The site on this target, subunit IIA of a PTS sugar transporter from Bacillota, poses a problem of mixed chemistry. A helix and a neighbouring loop present leucine and isoleucine side chains, while lysines and acidic residues lie close around them. A binder has to cover the greasy surface and also accommodate the charges beside it.

Target sequence: MAYNIGKIYDPEIIDLNMQCNNKMEVINHLSKLLQKAGYINDLENYINDIFYRESQGITGIGDNVAIPHGKSSSVQKVGLAIGRNKFMIPWESYDNKPVNIIFLFAVPNIKKGNEIHLYLLSEIAKKIGNEDILNKIKTANNKFELQNALFS

Starting design, a minibinder of 67 residues with two helices: RPLTMGERLSIELRELQAEIFGEYLANLEPTETPQDAADFYAHLDSIVADFEPVMAAEARREARRRQ

This is the structural model for those sequences.
């Protein structure tokens, strides 16, 4: 019954070596990964839905992490795109710090999608709210080390 | 004092919970009863409550660090 982030872990929508200069480039990059892997069927609509939510509030949660909202009718299956940028970029954040780690949830815009969104945010929050796990995420050398940090 | 990561995440979770419940209430099916709404809210609350022990542990660590 409970959703499990281990079941949605997909290396094809993860990039630990991004070289984006700003929020727009990050969102475009991760959205293209999602499209290429079949998670979304309308790239422009998906990006527009994300920026609509970005206009409504702060998504930088602090400690160099951002969690933009990727709920959209363009989502075909639930996904968790993960980006780590090589350098810090500006992103409106609760602690006024820049961001280099992004968790982008792709969830369908249907009634059940809301429950999925809340569950996935809770699961990721448990990981990034643990200082030791967050440090492992920040320093993972590859996707295998990242997977171990998220699921060990 | 500044909010901890756990406190910021808890705020995000509670805000999303409230948004979800508001959307649910705005789109009720004709067959849904007040008990159905209460059951749905309790379900959402159980998801958020699963995070609370992590937040409490983080708050204790932050308090020790500031001493």
């Amino acid at each position: 019954m409970a959703y499990n982030i281990g079941k949605i872990y997909d290396p094809e929508i993860i990039d630990l070596n991004m070289q984006c200069n700003n929020k727009m480039e990050v969102i475009n990059h991760l959205s293209k990964l999602l499209q290429k892997a079949g998670y979304i069927n309308d790239l422009e609509n998906y990006i527009n839905d994300i920026f609509y939510r970005e206009s409504q509030g702060i998504t930088g949660i602090g400690d160099n992490v951002a969690i933009p909202h990727g709920k959209s009718s363009s989502v075909q299956k639930v996904g968790l795109a993960i980006g780590r940028n090589k350098f810090m970029i500006p992103w409106e954040s609760y602690d006024n710090k820049p961001v280099n780690i992004i968790f982008l949830f792709a969830v369908p815009n249907i009634k059940k999608g809301n429950e999925i969104h809340l569950y996935l945010l809770s699961e990721i929050a448990k990981k990034i709210g643990n200082e030791d796990i967050l440090n492992k995420i920040k320093t993972a050398n590859n996707k295998f080390e990242l997977q171990n940090a998220l699921f060990s | 004092r500044p909010l901890t990561m756990g406190e910021r995440l808890s705020i995000e979770l509670r805000e999303l919970q409230a948004e979800i419940f508001g959307e649910y209430l705005a789109n009720l099916e004709p067959t849904e009863t007040p008990q159905d709404a209460a059951d749905f809210y309790a379900h959402l609350d159980s998801i958020v409550a699963d995070f609370e022990p992590v937040m409490a542990a983080e708050a204790r660590r932050e308090a020790r660090r500031r001493q």

All structures and outcomes here are computed predictions, with no laboratory measurement behind them. Each variant is made from the running best, initially the starting design, and compared with it.

## Variant 1: H43Y

The edit H43Y, in the binder's second helix, makes the modelled interaction weaker. His43 lies against the target's Glu115 and forms a hydrogen bond with it, and tyrosine does both as well. The larger ring may fit less comfortably, but the contacts do not explain the loss. The starting design remains the running best.

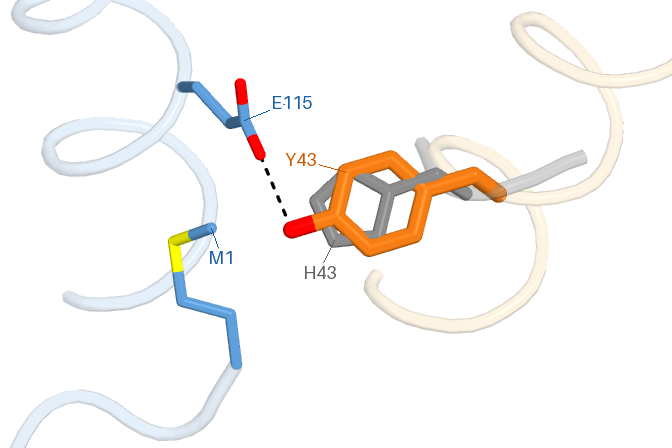
H43Y near the target's Met1 and Glu115, with the old side chain in gray, the new one in orange and target residues in blue. Only one of the repeated predictions is pictured each time, with dashes for its possible hydrogen bonds; the text goes by what most predictions agree on, which may be fewer bonds.

## Variant 2: E62Q

With E62Q, near the end of the second helix, the modelled interaction gets much stronger. Glu62 has no lasting contact with the target, and Gln62 only grazes the target's Gly129 and Glu131. Glutamine is about the size of glutamate but uncharged, so a plausible inference is that the edit relieves repulsion from Glu131.

Other contacts shift too. The binder's Ile47 now meets the target's Met1 and Glu115, its Met55 settles against the target's Lys126, and its Glu29 loses a salt bridge to the target's Lys111. E62Q is carried forward.

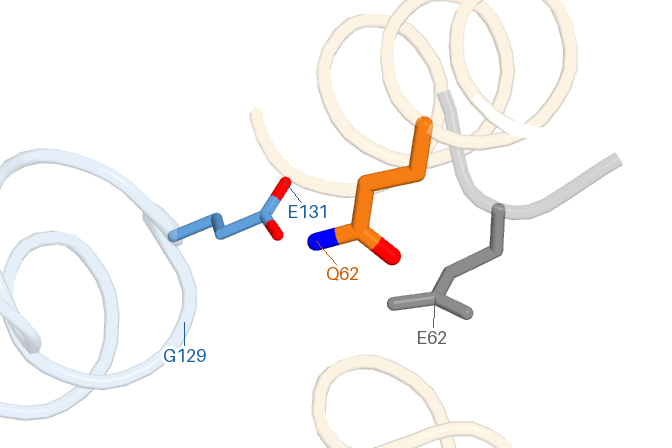
E62Q beside the target's Gly129 and Glu131, with the old binder laid onto the new pose.

## Variant 3: V54E

V54E, also in the second helix, leaves the modelled interaction about the same. Val54 rests against the target's Lys126, and glutamate keeps that contact while adding a salt bridge. Charged groups must shed some water to pair up, which may cancel the benefit. The running best keeps valine.

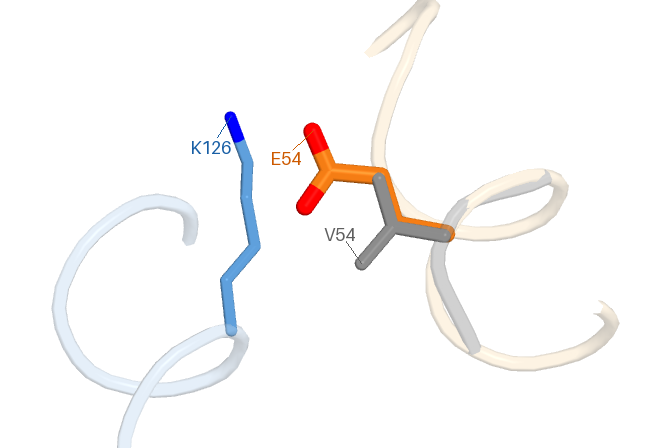
V54E next to the target's Lys126.

## Variant 4: M55Q

The predicted effect of M55Q, one position further along, is negative. Met55 lies against the target's Lys126 and Gly129, whereas glutamine only brushes Gly129. Elsewhere, the binder's Ile47 and Asp50 lose contacts, while its Tyr24 and Phe40 gain some. Methionine's flexible, nonpolar chain probably suits the hydrocarbon stem of Lys126 better than a polar amide does. Met55 stays.

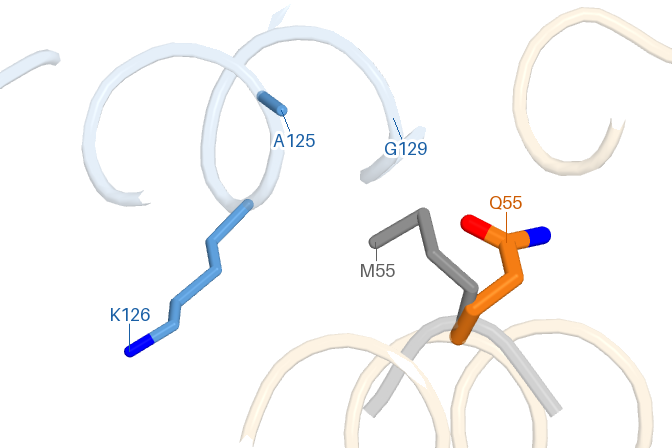
M55Q with the target's Ala125, Lys126 and Gly129.

## Variant 5: E15A and V54E

Combining E15A in the first helix with V54E in the second makes the modelled interaction stronger. Binder position 15 has no stable target contact before or after. Glu54 again pairs with the target's Lys126, and the binder's Glu12 gains a close contact with the target's Tyr94.

Since V54E alone is neutral, the gain seems to require E15A, either by itself or in combination. Alanine favors helices, and removing one negative charge offsets adding another, but neither explanation is established. Both edits enter the running best.

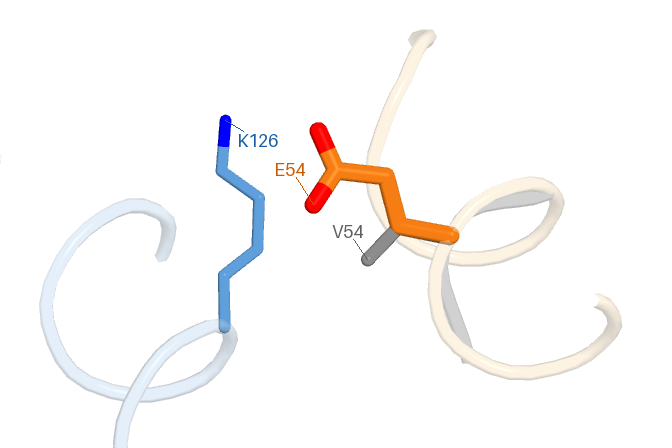
V54E, one of the paired edits, beside the target's Lys126.

## Variant 6: P53R

P53R, within the second helix, has a positive predicted effect. Neither proline nor arginine holds a contact with the target here, so the benefit is probably indirect. Proline lacks the backbone amide hydrogen that a helix uses for bonding, and replacing it may let the binder settle differently.

In the first helix, Glu19 gains a salt bridge to the target's Lys71, Tyr24 meets the target's Lys112, and Asn27 forms a hydrogen bond to the target backbone at Lys111. In exchange, the binder's Glu23 and His43 lose hydrogen bonds, and its Glu12 sits less snugly against the target's Tyr94. P53R is carried forward.

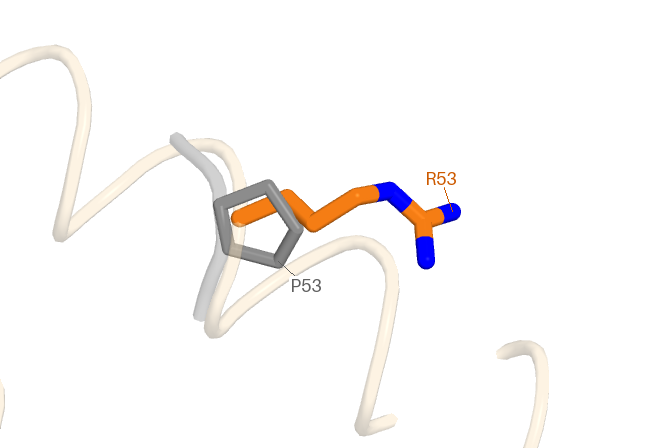
P53R on the binder, with no target residue near enough to be drawn.

## Variant 7: E58T

The predicted effect of E58T, in the second helix, is neutral. Glutamate and threonine both lean against the target's Asn130, suggesting that this contact needs neither a long side chain nor a negative charge. The edit is not kept.

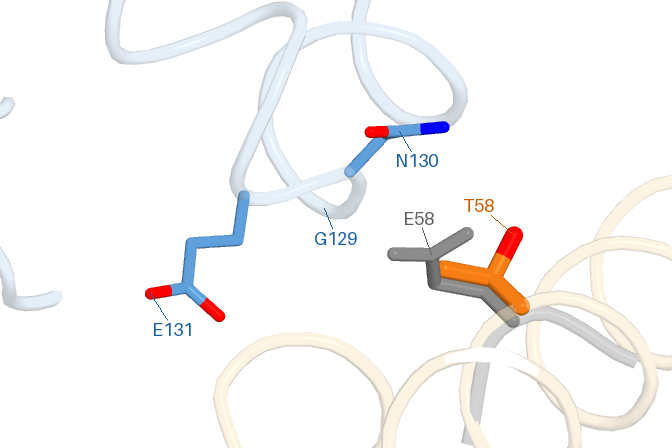
E58T near the target's Gly129, Asn130 and Glu131.

## Variant 8: E58I

E58I, at the same position, makes no appreciable difference to the modelled interaction. Isoleucine preserves the contact with the target's Asn130, while the binder's Asn27 loses its hydrogen bond to the target's Lys111. This polar loop around Asn130 apparently offers little reward for a greasy partner. Glu58 remains.

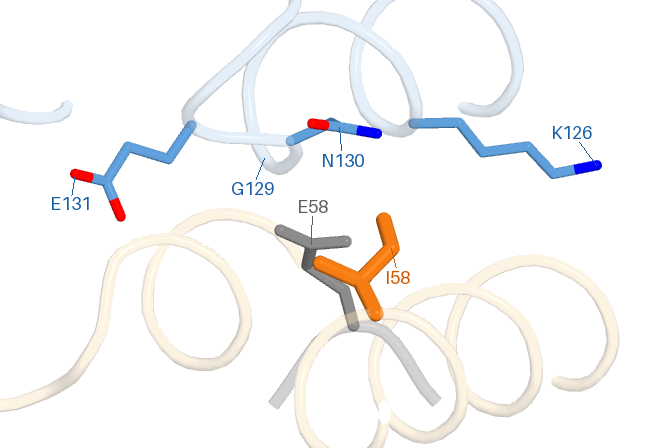
E58I with the target's Lys126, Gly129, Asn130 and Glu131.

## Variant 9: E19D and H43L

Together, E19D in the first helix and H43L in the second leave the modelled interaction essentially unchanged. Glu19 forms salt bridges with the target's Arg53 and Lys71, but the shorter aspartate keeps only the one to the arginine. His43 by now merely skims the target's Met1 and Glu115, and leucine skims just Glu115. The binder's Leu16 also parts from the target's His117, and its Asn27 loses the hydrogen bond to the target's Lys111. The edits could be individually harmless or could offset each other, and neither is kept.

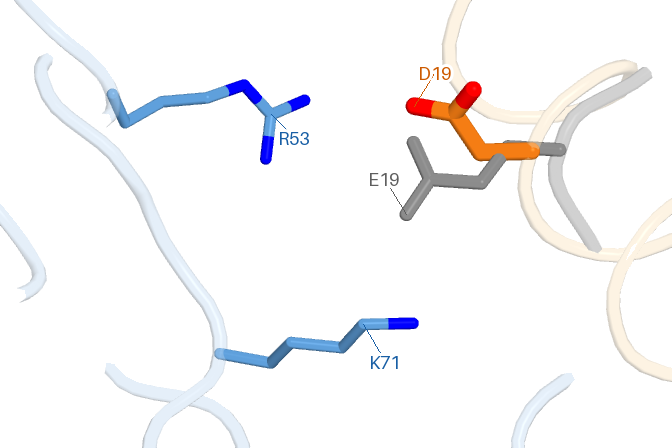
E19D facing the target's Arg53 and Lys71.

## Variant 10: N27M

With N27M, at the end of the first helix, the modelled interaction holds about level. Asn27 touches the target's Lys111 and Lys112 and makes hydrogen bonds with both through backbone groups. Methionine simply rests against Lys111. Those bonds seem to add little, perhaps because water can satisfy the same groups. The running best is unchanged.

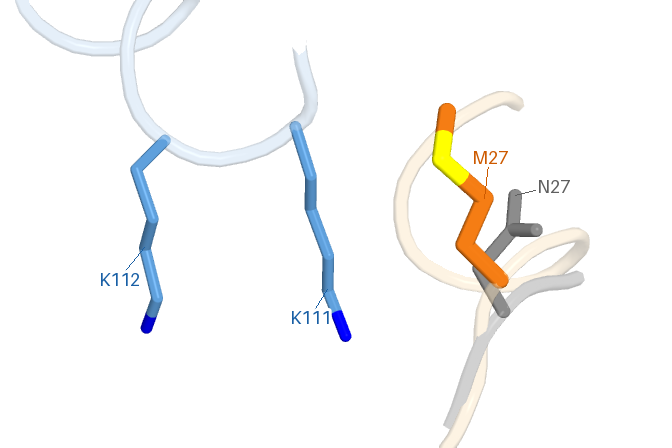
N27M beside the target's Lys111 and Lys112.

## Variant 11: E54V

E54V restores the starting residue, and its predicted effect is neutral. Valine still contacts the target's Lys126, but the salt bridge disappears, as does the hydrogen bond from the binder's Asn27 to the target's Lys111. This agrees with variant 3, where adding the same salt bridge brings no clear gain. Glu54 stays in the running best.

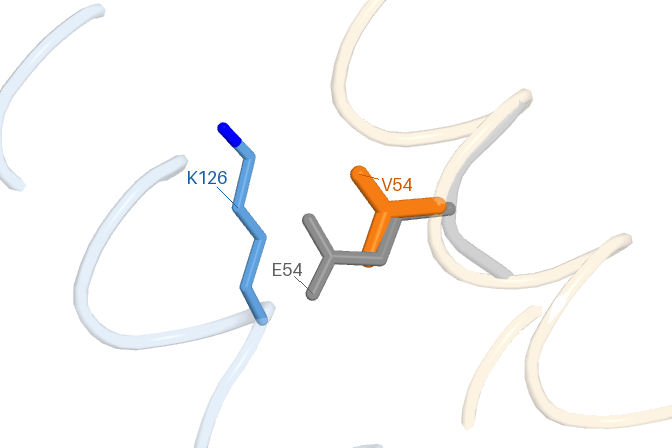
E54V next to the target's Lys126.

## Variant 12: R61Y

R61Y, late in the second helix, makes the modelled interaction neither stronger nor weaker. The binder's Arg61 just reaches the target's Asn130, and tyrosine makes an equally marginal contact with the target's Asp132. The binder's Met5 loses touch with the target's Gly62, and its Asn27 again gives up the bond to the target's Lys111. The ring seems to find little surface to cover, and the edit is dropped.

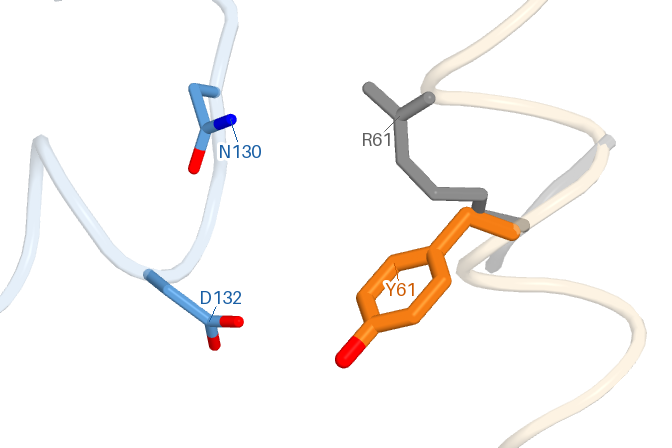
R61Y near the target's Asn130 and Asp132.

## Variant 13: N27R

N27R has no clear predicted effect. Arginine lies along the target's Lys111 and Lys112 without asparagine's hydrogen bonds, and the binder's His43 gains contact with the target's Glu115. A positive charge beside lysines might seem costly, but such long, flexible side chains can probably keep their tips apart. Asn27 is retained.

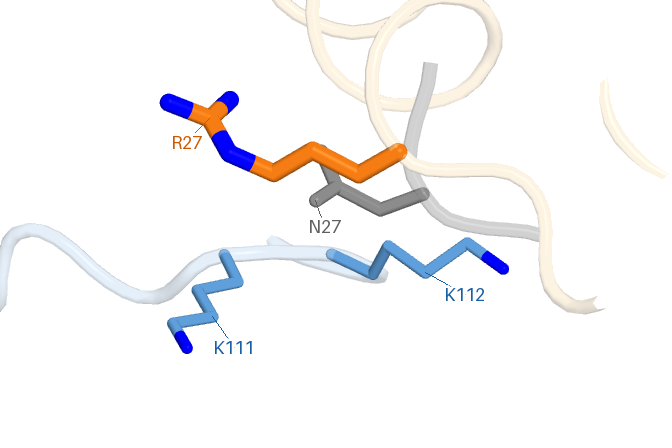
N27R with the target's Lys111 and Lys112.

## Variant 14: I47S

The modelled interaction gets weaker with I47S, in the second helix. Ile47 nestles against the target's Leu118 and Tyr119, whereas serine makes only glancing contact with the target's Tyr119 and Ser122. The first helix is affected too: Ile20 loses the target's Leu118, and Tyr24 and Asn27 lose contacts with the target's lysine loop, although Glu23 regains a hydrogen bond to the target's Asn114. The likely cause is that a small, polar side chain leaves the hydrophobic patch poorly covered. Ile47 stays.

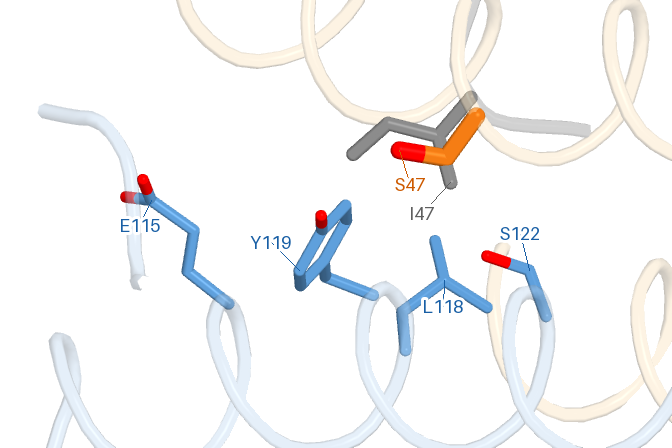
I47S opposite the target's Glu115, Leu118, Tyr119 and Ser122.

## Variant 15: Q17M

For Q17M, in the first helix, the predicted effect is neutral. Glutamine already lies against the target's Leu118, and methionine does the same without changing other contacts. Greater hydrophobicity may bring little here because it engages no new part of the target. The running best keeps Gln17.

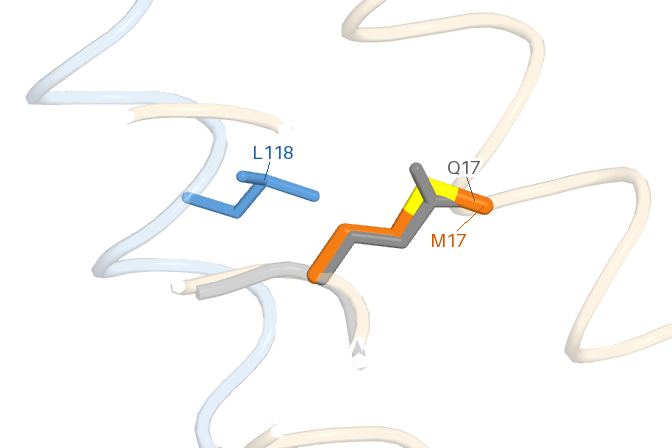
Q17M beside the target's Leu118.

## Variant 16: E54Y

E54Y leaves the modelled interaction much as it is. Tyrosine stays against the target's Lys126 and trades the salt bridge for a hydrogen bond to the target's Asn130. Meanwhile, the binder's Met55 and Glu58 lose their respective contacts with those residues, and its Asn27 loses a backbone hydrogen bond to the target's Lys112. The ring may simply replace what its neighbours supplied. It is not carried forward.

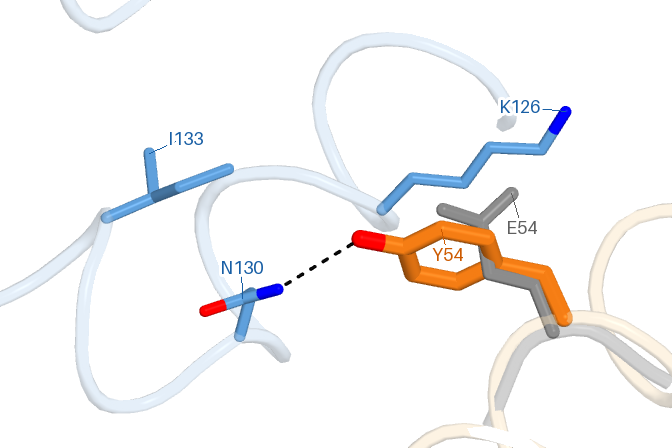
E54Y with the target's Lys126, Asn130 and Ile133.

## Variant 17: R65Q

R65Q, near the binder's C-terminus, produces no notable change in the modelled interaction. Arg65 forms a salt bridge with the target's Asp132, while glutamine finds no lasting partner, and the binder's Asn27 loses its bond to the target's Lys111. An ion pair at the edge of the site probably competes with water and contributes little. Arg65 is retained.

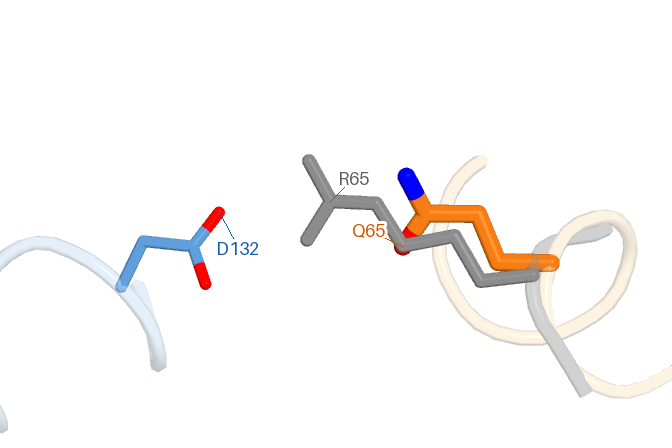
R65Q near the target's Asp132.

## The final design and what the target favors

The best design overall is variant 6, which carries E15A, P53R, V54E and E62Q. Its modelled interaction is much stronger than that of the starting design, and its interface is predicted with confidence.

Final sequence: RPLTMGERLSIELRALQAEIFGEYLANLEPTETPQDAADFYAHLDSIVADFEREMAAEARRQARRRQ

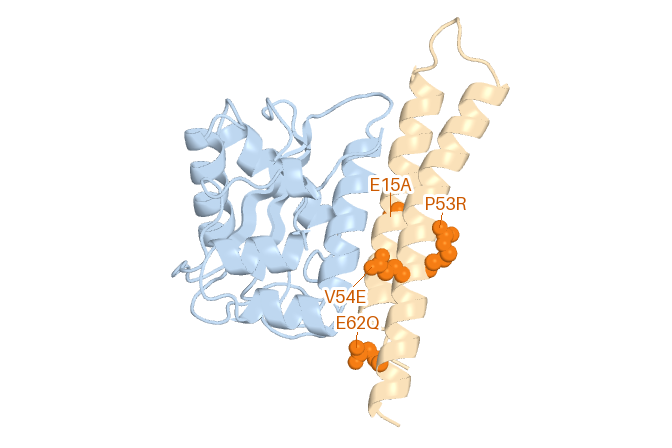
The whole final complex, with the target in pale blue, the binder in pale orange and side chains that differ from the start as orange spheres.

The predictions favor a binder with a broad nonpolar face. Its Met5 and Leu9 cover the target's Ile61 and Ile128, while its Leu13, Leu16, Ile20, Leu44, Ile47, Val48 and Phe51 line the target helix from Leu118 to Lys126. The binder's Met55 extends that face to the target's Gly129. Of these positions, only 47 and 55 are tested by edits, and both favor their hydrophobic side chain over the polar replacement tried.

Around this face, binder acids meet target bases in the model: Glu19 pairs with Arg53 and Lys71, Glu23 with Lys71, and Asp50 with Lys126. Yet individual polar contacts can be dispensable, and binder positions 17, 27, 54, 58, 61 and 65 accept quite different side chains with little predicted change.

The predicted gains involve positions with little or no direct contact. They favor neutral glutamine at binder position 62, arginine over proline at 53, and alanine at 15, tested only alongside Glu54. The things to avoid, by these predictions, are an acid at 62 near the target's Glu131, a proline interrupting the second helix at 53, tyrosine at 43, and polar substitutes for the binder's Ile47 and Met55.